Engineer: The target is a terminase from Pseudomonadota, possibly just one domain of it: MHLTKADLVAVERELCKRSLAHFARRAWHVLEPAAELKWGWALDAICLHLEAVTDGRITRLLMTVPPGSMKSLLTGVIWPAWEWGPRNMPEMRFVGTAHEEQLAIRDSRRCRDLIKSDWYQSLWPIELLSDLDGKREFGNTRKGVRQARSFTSMNVGRHTQNGLALCASVHPDAV

The starting binder is a nanobody, numbered sequentially along its chain: QVQLVESGGGLVQPGRSLRLSCAASGYDISYSLMAWYRQAPGKQRELVASITSESDTMYADSVKGRFTISRDNGKNTVYLQMNSLKPEDTAVYYCNVFPLDYWGQGTQVTVSS

Computed backbone of the complex, before any changes:
Amino acid sequence: MHLTKADLVAVERELCKRSLAHFARRAWHVLEPAAELKWGWALDAICLHLEAVTDGRITRLLMTVPPGSMKSLLTGVIWPAWEWGPRNMPEMRFVGTAHEEQLAIRDSRRCRDLIKSDWYQSLWPIELLSDLDGKREFGNTRKGVRQARSFTSMNVGRHTQNGLALCASVHPDAV
Amino acid sequence: QVQLVESGGGLVQPGRSLRLSCAASGYDISYSLMAWYRQAPGKQRELVASITSESDTMYADSVKGRFTISRDNGKNTVYLQMNSLKPEDTAVYYCNVFPLDYWGQGTQVTVSS
């Protein structure tokens, strides 16, 4: 018996499957290669709550986070990518909304870029649909969709093939 | 930018020991799976050892019991302690943040009488 690349792939997949926080720390360097990761207990708490939503232990989760924060990145970018790949839930549908369309598009673009990255594809080879591969909406070959929408009240939504799970407000109204 | 610099190689007699170091910059290894690879002349690069962020280790059968991988996150550095070296351990040794495609120059280990 010898150690192979496949053994390392299996270990990394399992660690990411067990922990959104673990996946987020790995994904950070893909999303923000020049920026230092400052990880604290609040990010751990957010990851545990999002995992509970994924696992069905929480059906409604409300969080108010500043736009452009790591907390916003976790909910709008990293968590959908985590469900599709590490959790092997590629059928999940996500809606990200913001009071300004360009903010919603930014998060959708970053999620798509994370999934397309060499790092993500080397561990979870999710194939994106060529005819639904835009910044505003993209999908995979296994029925998953990530949408960006403009709306006056703000939510990040997650749903199965036949339902919507509402999780968090990413961009509170900044009037 | 990510940079990995391997050091500590050299020419040694069979049965002796070496300790390799891999210093990372531009990347915080604290949360990463780190690995050592080696490439002998005319052969493909092969995985030697790995260590998770939780310090769980795995080893190739050819080095198990002789090599020890470790990490010091405070120094952003990974080590490979190589004991009871054999001529077949002769190779260039590389460290890696798995599965990223970053390769430095490596450090040469030569085990010969």
């Amino acid at each position: 018996m010898h150690l192979t690349k496949a053994d390392l792939v299996a270990v990394e997949r399992e660690l990411c499957k067990r922990s959104l926080a673990h996946f987020a720390r790995r994904a950070w360097h893909v999303l923000e290669p020049a920026a230092e990761l400052k990880w604290g207990w609040a990010l751990d708490a957010i990851c545990l709550h999002l995992e509970a939503v994924t696992d069905g232990r929480i059906t409604r989760l409300l969080m108010t986070v500043p736009p452009g924060s790591m907390k916003s990145l976790l909910t709008g970018v990293i968590w959908p990518a985590w469900e599709w790949g590490p959790r092997n839930m590629p059928e999940m549908r996500f809606v990200g909304t913001a009071h300004e369309e360009q903010l919603a598009i930014r998060d959708s673009r970053r999620c798509r870029d994370l999934i397309k990255s060499d790092w993500y594809q080397s561990l979870w080879p999710i194939e994106l649909l060529s005819d639904l591969d835009g910044k505003r909406e993209f999908g995979n070959t296994r029925k998953g969709v990530r949408q960006a929408r403009s709306f006056t009240s703000m939510n990040v939504g997650r749903h199965t093939q036949n339902g919507l799970a509402l999780c968090a407000s990413v961009h509170p109204d900044a009037v | 930018q990510v940079q990995l610099v391997e050091s500590g190689g050299g020419l040694v007699q069979p049965g002796r020991s070496l300790r390799l170091s891999c210093a990372a910059s531009g990347y915080d290894i604290s949360y990463s799976l780190m690995a050592w690879y080696r490439q002998a002349p005319g052969k493909q690069r092969e995985l030697v050892a790995s260590i998770t962020s939780e310090s769980d280790t795995m080893y190739a059968d050819s080095v198990k019991g002789r090599f020890t991988i470790s990490r010091d996150n405070g120094k952003n550095t990974v080590y490979l302690q190589m004991n009871s070296l054999k001529p077949e351990d002769t190779a260039v040794y590389y460290c890696n943040v798995f599965p990223l495609d970053y390769w430095g120059q490596g450090t040469q280990v030569t085990v010969s009488s």

Analyst: All the structures and the effects of every swap come from computer predictions, not from measurements.

Engineer: Would Y59V, in the binder's CDR2, be expected to disrupt binding?

Analyst: Yes, predicted binding weakens. Tyr59 only grazes the target's Leu3, yet with valine the binder has no reliable placement. So faint a contact doesn't explain the loss; perhaps the tyrosine supports the nanobody's own structure. The starting design remains the parent.

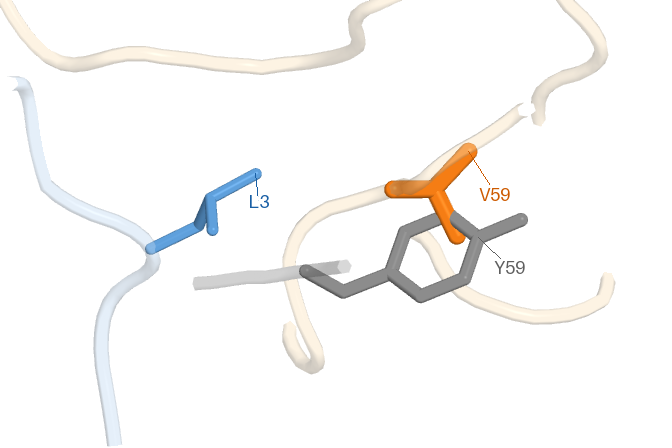
Y59V near the target's Leu3, with the old side chain in gray, the new one in orange and target residues in blue. These views use one predicted model apiece and draw its polar contacts as dashes; only those that persist from model to model count as bonds in the text.

Engineer: What is F98A, in CDR3, likely to do to binding?

Analyst: Likely very little. Phe98 lies against the target's Lys5, Leu8 and Val9, while alanine reaches only Leu8. The binder's Met58 also loses the target's Val11, and its Pro99 loses Trp119. The contacts don't explain why this thinner interface fares about as well. The parent keeps Phe98.

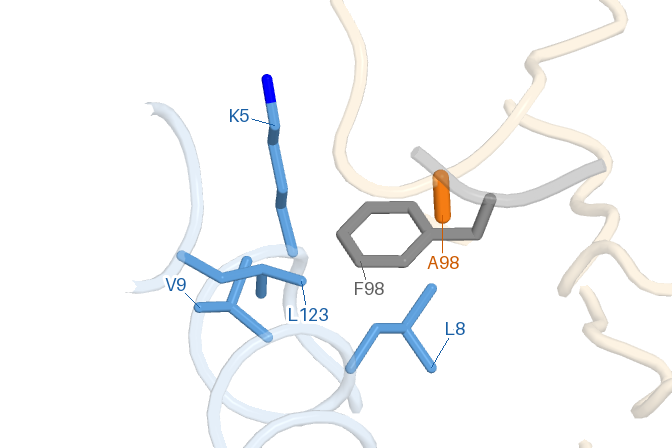
F98A with the target's Lys5, Leu8, Val9 and Leu123.

Engineer: Categorise F98Y by its predicted effect: affinity-enhancing, affinity-reducing or affinity-neutral.

Analyst: Affinity-reducing, in the prediction. Tyrosine adds just a hydroxyl to the ring, but the mutant no longer settles into a dependable position. A polar tip may be unwelcome near the target's greasy Leu8 and Val9, though that is only an inference. The swap is dropped.

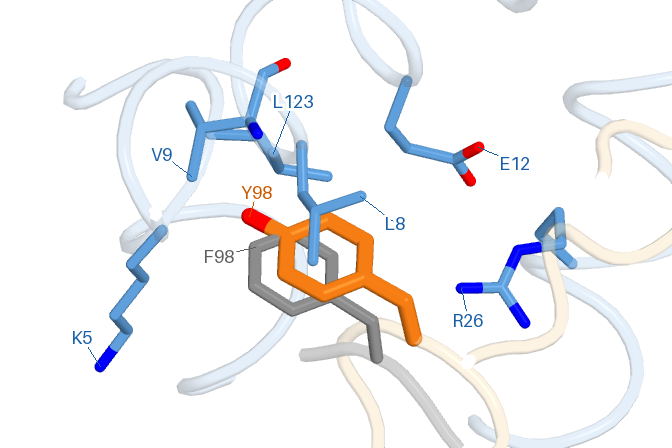
F98Y among the target's Lys5, Leu8, Val9, Glu12, Arg26 and Leu123.

Engineer: Claim: the F98L mutant and the parent are predicted to bind about equally. True or false?

Analyst: False; the mutant is predicted to bind worse, and its placement is uncertain. Leucine is hydrophobic too, so greasiness alone isn't enough. Since alanine is tolerated, the site may accept a flat nonpolar ring or a small stub more readily than a branched chain. Phe98 stays.

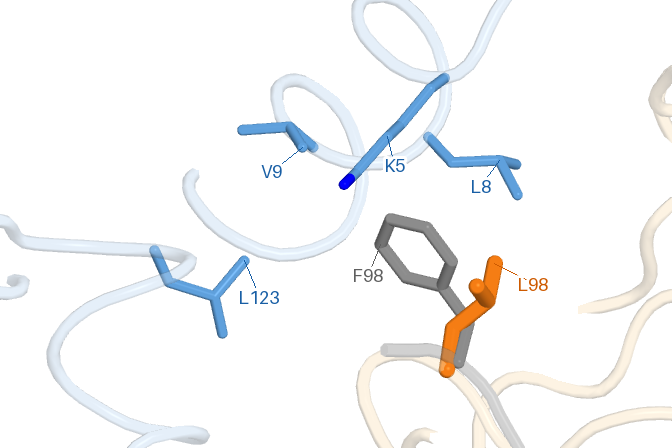
F98L, laid onto the parent's pose, with the target's Lys5, Leu8, Val9 and Leu123.

Engineer: Which direction does predicted binding move with S32E/M58Q?

Analyst: Upward, in the model. In CDR1, Ser32 hardly reaches the target's Arg26, whereas the longer, negatively charged Glu32 rests against it and forms a salt bridge. The backbone of the binder's Phe98 gains a hydrogen bond to that arginine too.

In CDR2, Met58 covers the target's Leu3, Leu8 and Val11, and Gln58 retains only Leu3. The charge pairing is a plausible source of the gain, but the swaps arrive together, so neither can take the credit alone. This mutant becomes the parent.

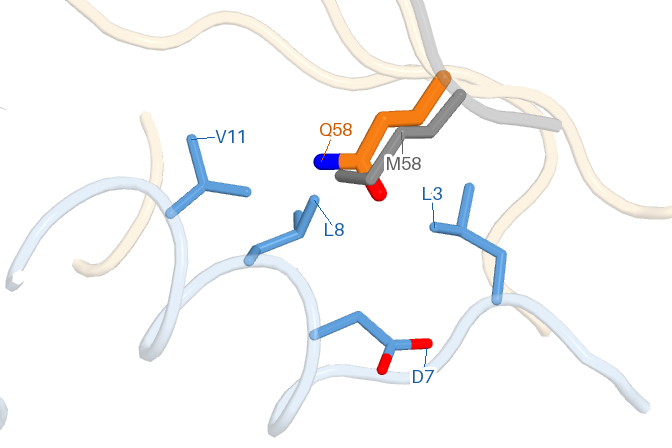
The M58Q swap with the target's Leu3, Asp7, Leu8 and Val11.

Engineer: Imagine a binder that differs from this parent only by Y31M/S50Y. How would its predicted affinity compare?

Analyst: Its predicted affinity is comparable. In CDR1, Tyr31 touches the target's Arg25 and Leu37; methionine keeps Arg25, loses Leu37 and makes a backbone hydrogen bond to His22. In CDR2, Ser50 meets only the target's Leu8, while tyrosine spreads across Leu3, Leu8 and Val11.

Elsewhere, the binder's Leu33 picks up the target's Val11 and Glu12, and its Glu54 forms a salt bridge with Arg18. Meanwhile, the binder's Leu47 loses Thr4 and its Leu100 loses Trp119. Gains and losses may cancel, and neither swap is carried forward.

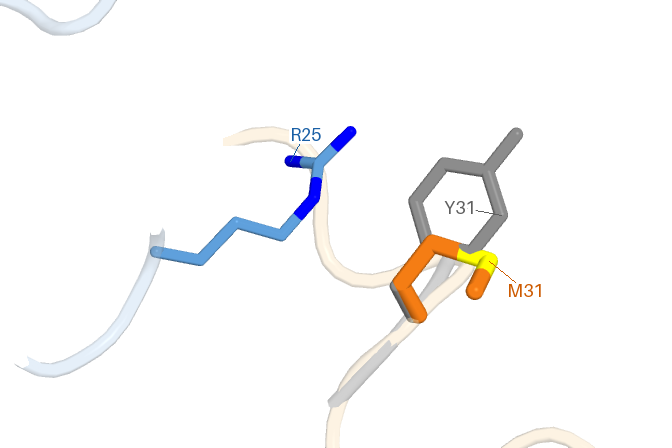
Y31M beside the target's Arg25, with the parent laid onto the mutant's pose.

Engineer: Would E32Q be expected to disrupt binding?

Analyst: Yes, modelled binding drops. Glutamine has nearly the shape of glutamate but no charge. It still lies against the target's Arg26, and now touches and hydrogen bonds to His29, but the salt bridge is gone. So are the bond from the binder's Phe98 backbone to Arg26 and the contact between its Thr52 and the target's Leu15. This single swap suggests that the negative charge itself matters, and Glu32 stays.

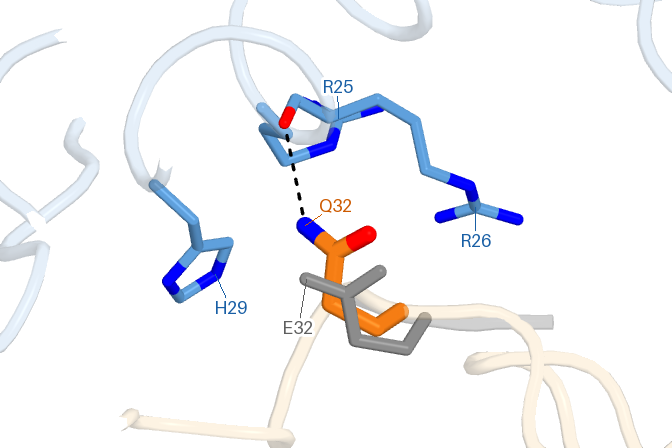
E32Q with the target's Arg25, Arg26 and His29.

Engineer: What is Q58P likely to do to binding?

Analyst: Likely diminish it. Proline touches the target's Leu3 just as glutamine does, and the binder's Ser53 even gains a hydrogen bond to the target's His22, so the contacts don't account for the decline. Proline restricts the backbone and lacks an amide hydrogen, which may strain this part of CDR2. The parent keeps Gln58.

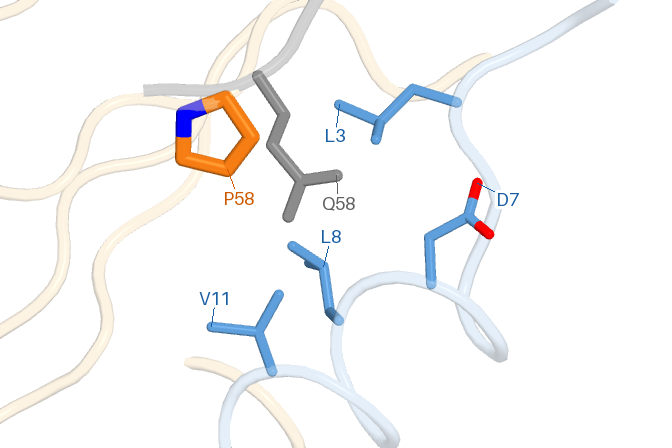
Q58P with the target's Leu3, Asp7, Leu8 and Val11.

Engineer: Is Y31E predicted to be affinity-enhancing, affinity-reducing or affinity-neutral?

Analyst: The prediction is affinity-reducing. Glutamate stays against the target's Arg25 and makes a backbone hydrogen bond to Arg26, but it loses Leu37 and forms no salt bridge with either arginine. The methionine mutant also lacks the Leu37 contact, so the likelier problem is an unpaired charge on a partly nonpolar surface. Tyr31 stays.

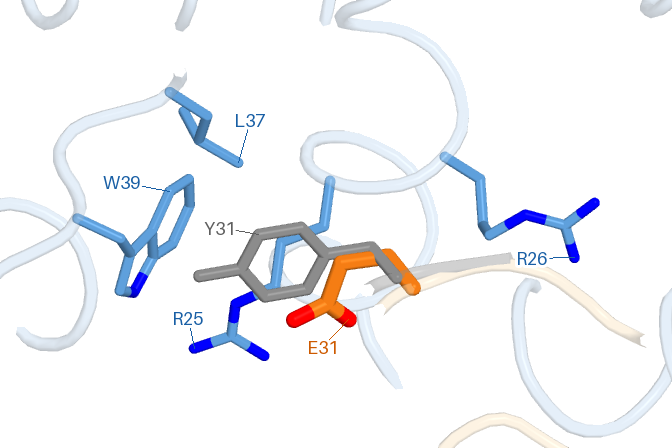
Y31E with the target's Arg25, Arg26, Leu37 and Trp39.

Engineer: Claim: the L33F/F98I mutant and the parent are predicted to bind about equally. True or false?

Analyst: False; predicted binding is far worse, with no trustworthy arrangement of the complex. In the parent, Leu33 of CDR1 just brushes the target's Leu8, Glu12 and Arg26. Phe98 sits against Lys5, Leu8 and Val9, with its backbone bonded to Arg26. A ring at 33 may crowd the interface, and isoleucine at 98 may share leucine's difficulty, but the two effects can't be separated. Both swaps are discarded.

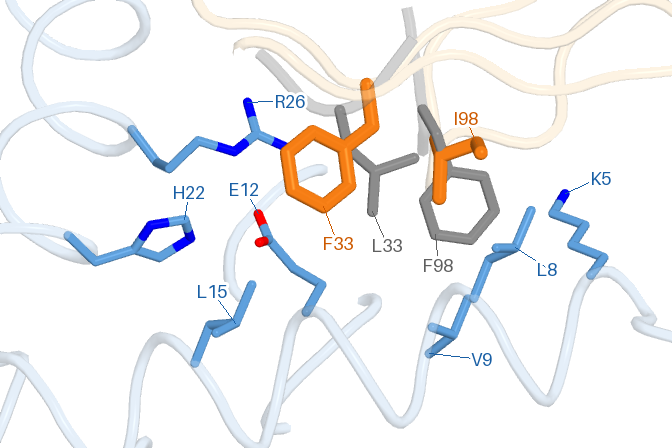
L33F/F98I with the target's Lys5, Leu8, Val9, Glu12, Leu15, His22 and Arg26.

Engineer: Which way does predicted binding move with Y31K?

Analyst: Sharply downward, in the model. Tyrosine's fit against the target's Arg25 and Leu37 gives way to a complex with no clear binding position. Lysine would bring positive charge close to the target's Arg25 and Arg26, so repulsion is plausible. Since glutamate also fares worse, the site seems to dislike either charge. The parent is unchanged.

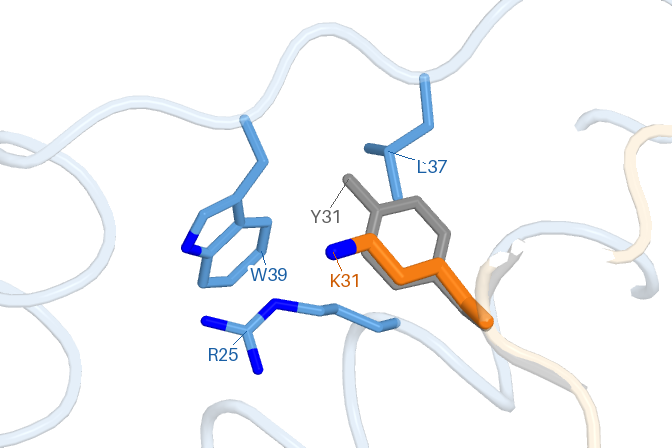
Y31K, laid onto the parent's pose, with the target's Arg25, Leu37 and Trp39.

Engineer: Imagine the parent with only L100R added, in CDR3. How would its predicted affinity compare?

Analyst: Its computed affinity is higher. Leu100 rests on the target's His29 and Trp119. Arginine instead hydrogen bonds to the backbone of the target's Arg26, even though this brings two positive charges close together. Its long, flexible side chain may let it reach the backbone carbonyl at a tolerable cost in repulsion. This mutant is the new parent.

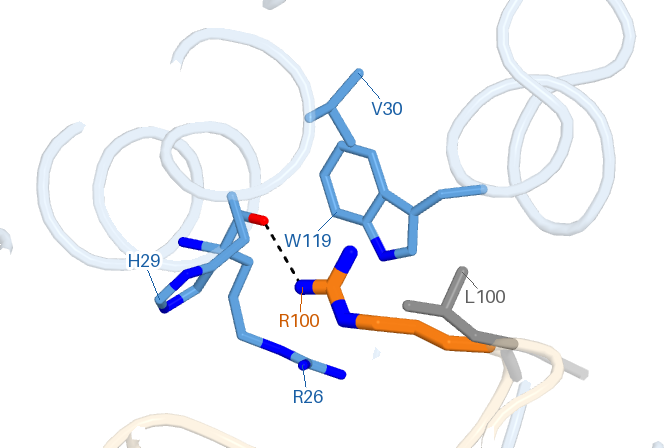
L100R with the target's Arg26, His29, Val30 and Trp119.

Engineer: Would R100D be expected to disrupt binding?

Analyst: Yes, predicted binding falls a long way. The bond to the backbone of the target's Arg26 disappears, and aspartate finds no lasting contact, despite carrying the opposite charge to that arginine. It is probably too short and polar to lie against the target as leucine does, and it can't donate a hydrogen bond as arginine does. Arg100 stays.

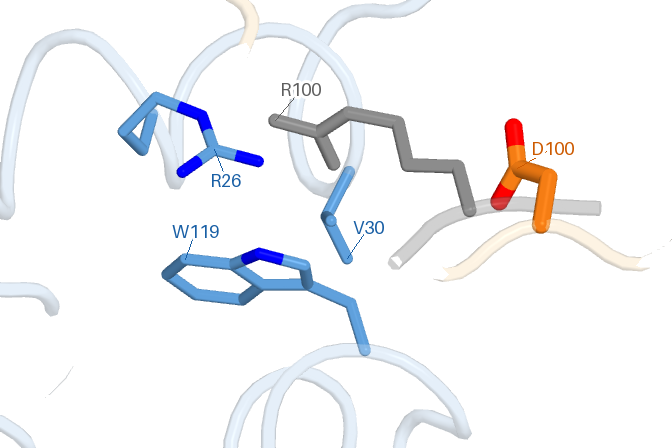
R100D with the target's Arg26, Val30 and Trp119.

Engineer: What is L33A likely to do to binding?

Analyst: Likely enhance it. Leu33 touches the target's Leu8, whereas alanine sits against Glu12. Other contacts appear in the binder's CDR2: Glu54 meets the target's Leu15, and Gln58 hydrogen bonds to the backbone of Asp7. Removing bulk may let the surfaces settle together more closely, which is consistent with the poor showing of the mutant containing Phe33. Ala33 joins the parent.

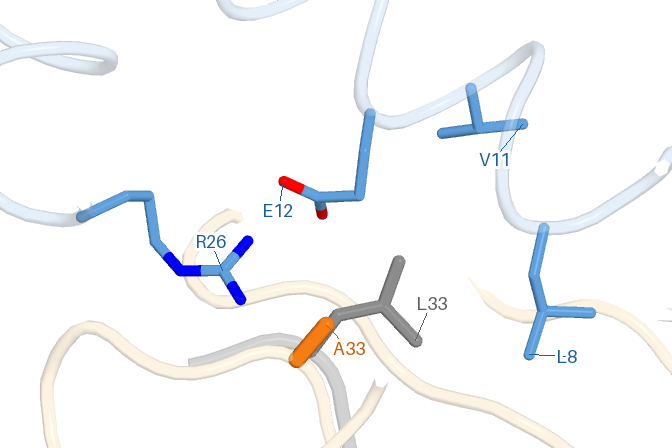
L33A with the target's Leu8, Val11, Glu12 and Arg26.

Engineer: Categorise the predicted effect of Y31W: affinity-enhancing, affinity-reducing or affinity-neutral.

Analyst: Affinity-neutral, as modelled. Tryptophan preserves the contact with the target's Arg25 and the backbone hydrogen bond to Arg26, while giving up Leu37. Together with the methionine mutant, this suggests that a large uncharged side chain matters more than touching Leu37. With nothing gained, the parent retains Tyr31.

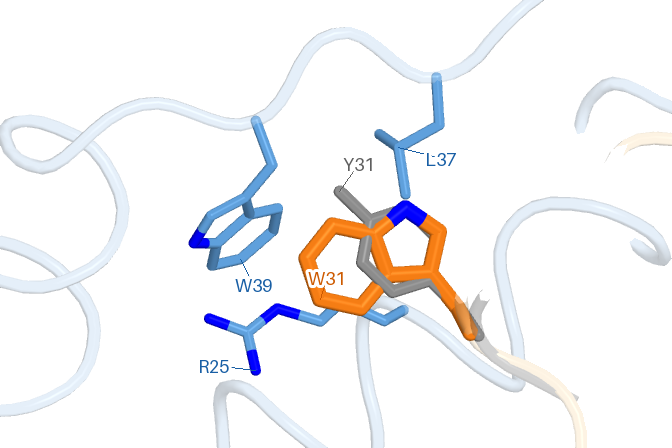
Y31W with the target's Arg25, Leu37 and Trp39.

Engineer: Claim: the Y102V mutant, changed in CDR3, and the parent are predicted to bind about equally. True or false?

Analyst: True, they are predicted to be about equal. Tyr102 leans on the target's His29 and hydrogen bonds to it, while valine has no persistent contact with the target. The binder's Asp28 gains a backbone hydrogen bond to His29, which may compensate. The swap isn't kept.

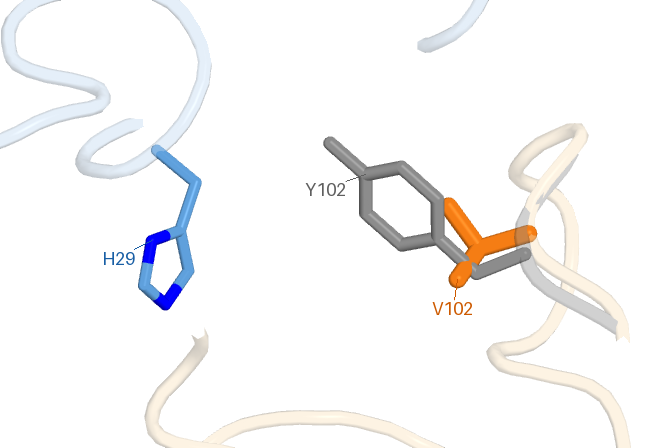
Y102V beside the target's His29.

Engineer: Which direction does predicted binding move with Y102S?

Analyst: Downward, in the prediction. Serine also lets go of the target's His29, but no replacement bond appears. The binder's Arg100 loses its bond to the target's Arg26 backbone, and its framework Asp61 loses one to the Met1 backbone. Since valine is tolerated, some nonpolar bulk at 102 may help hold CDR3 in place. Tyr102 stays.

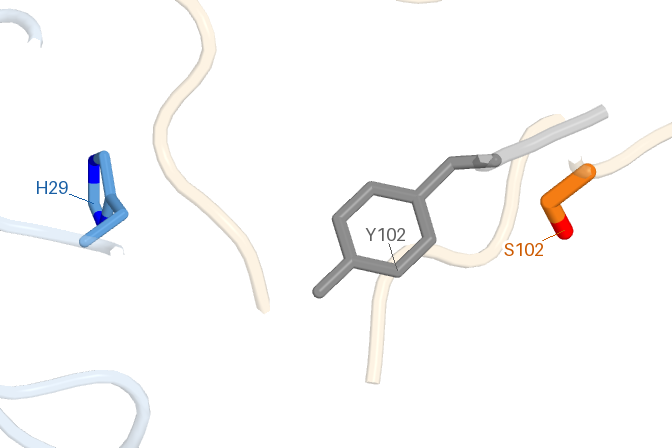
Y102S beside the target's His29.

Engineer: Which design comes out best overall?

Analyst: The current parent, which carries S32E/L33A/M58Q/L100R. It is predicted to bind far better than the starting design, with a confidently modelled interface. Its sequence is: QVQLVESGGGLVQPGRSLRLSCAASGYDISYEAMAWYRQAPGKQRELVASITSESDTQYADSVKGRFTISRDNGKNTVYLQMNSLKPEDTAVYYCNVFPRDYWGQGTQVTVSS

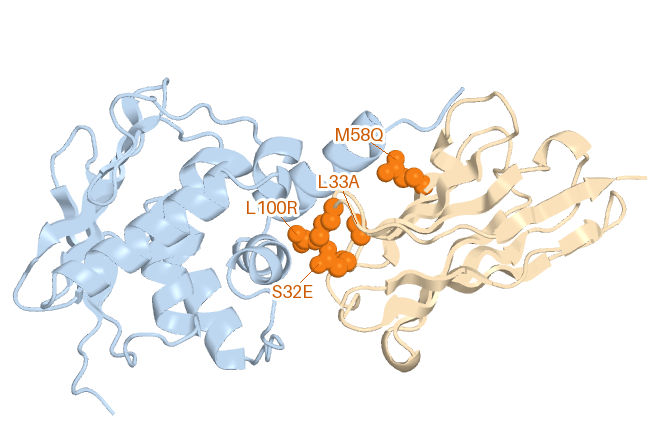
The whole final complex, with the target in pale blue, the binder in pale orange and the side chains that differ from the start as orange spheres.

Engineer: So what does this target want from a binder?

Analyst: The predictions favor a binder that engages two neighboring areas. One is the target's mostly nonpolar stretch from Leu3 to Leu15, covered by the binder's Leu47, Ser50, Thr52, Glu54, Gln58 and Phe98. Phenylalanine suits 98, although alanine is tolerated, and a small side chain is favored at 33. Gln58 and Asp61 add hydrogen bonds to the target's backbone.

The other area centers on the target's Arg26, with Arg25, His29 and Trp119 nearby. Here the predictions favor a negative charge at binder position 32 to pair with Arg26, and a large uncharged residue at 31 against Arg25. Arginine at 100 bonds to the Arg26 backbone and, in the final complex, also lies against His29 and Trp119. Position 102 takes tyrosine or valine.

The predictions argue against either charge at 31, neutralizing Glu32, proline at 58, valine at 59, tyrosine or leucine at 98, aspartate at 100, serine at 102, and the L33F/F98I pair. Above all, a nearby arginine on the target doesn't by itself call for an acid on the binder: one is favored at 32, where it forms a salt bridge, and disfavored at 31 and 100, where it doesn't.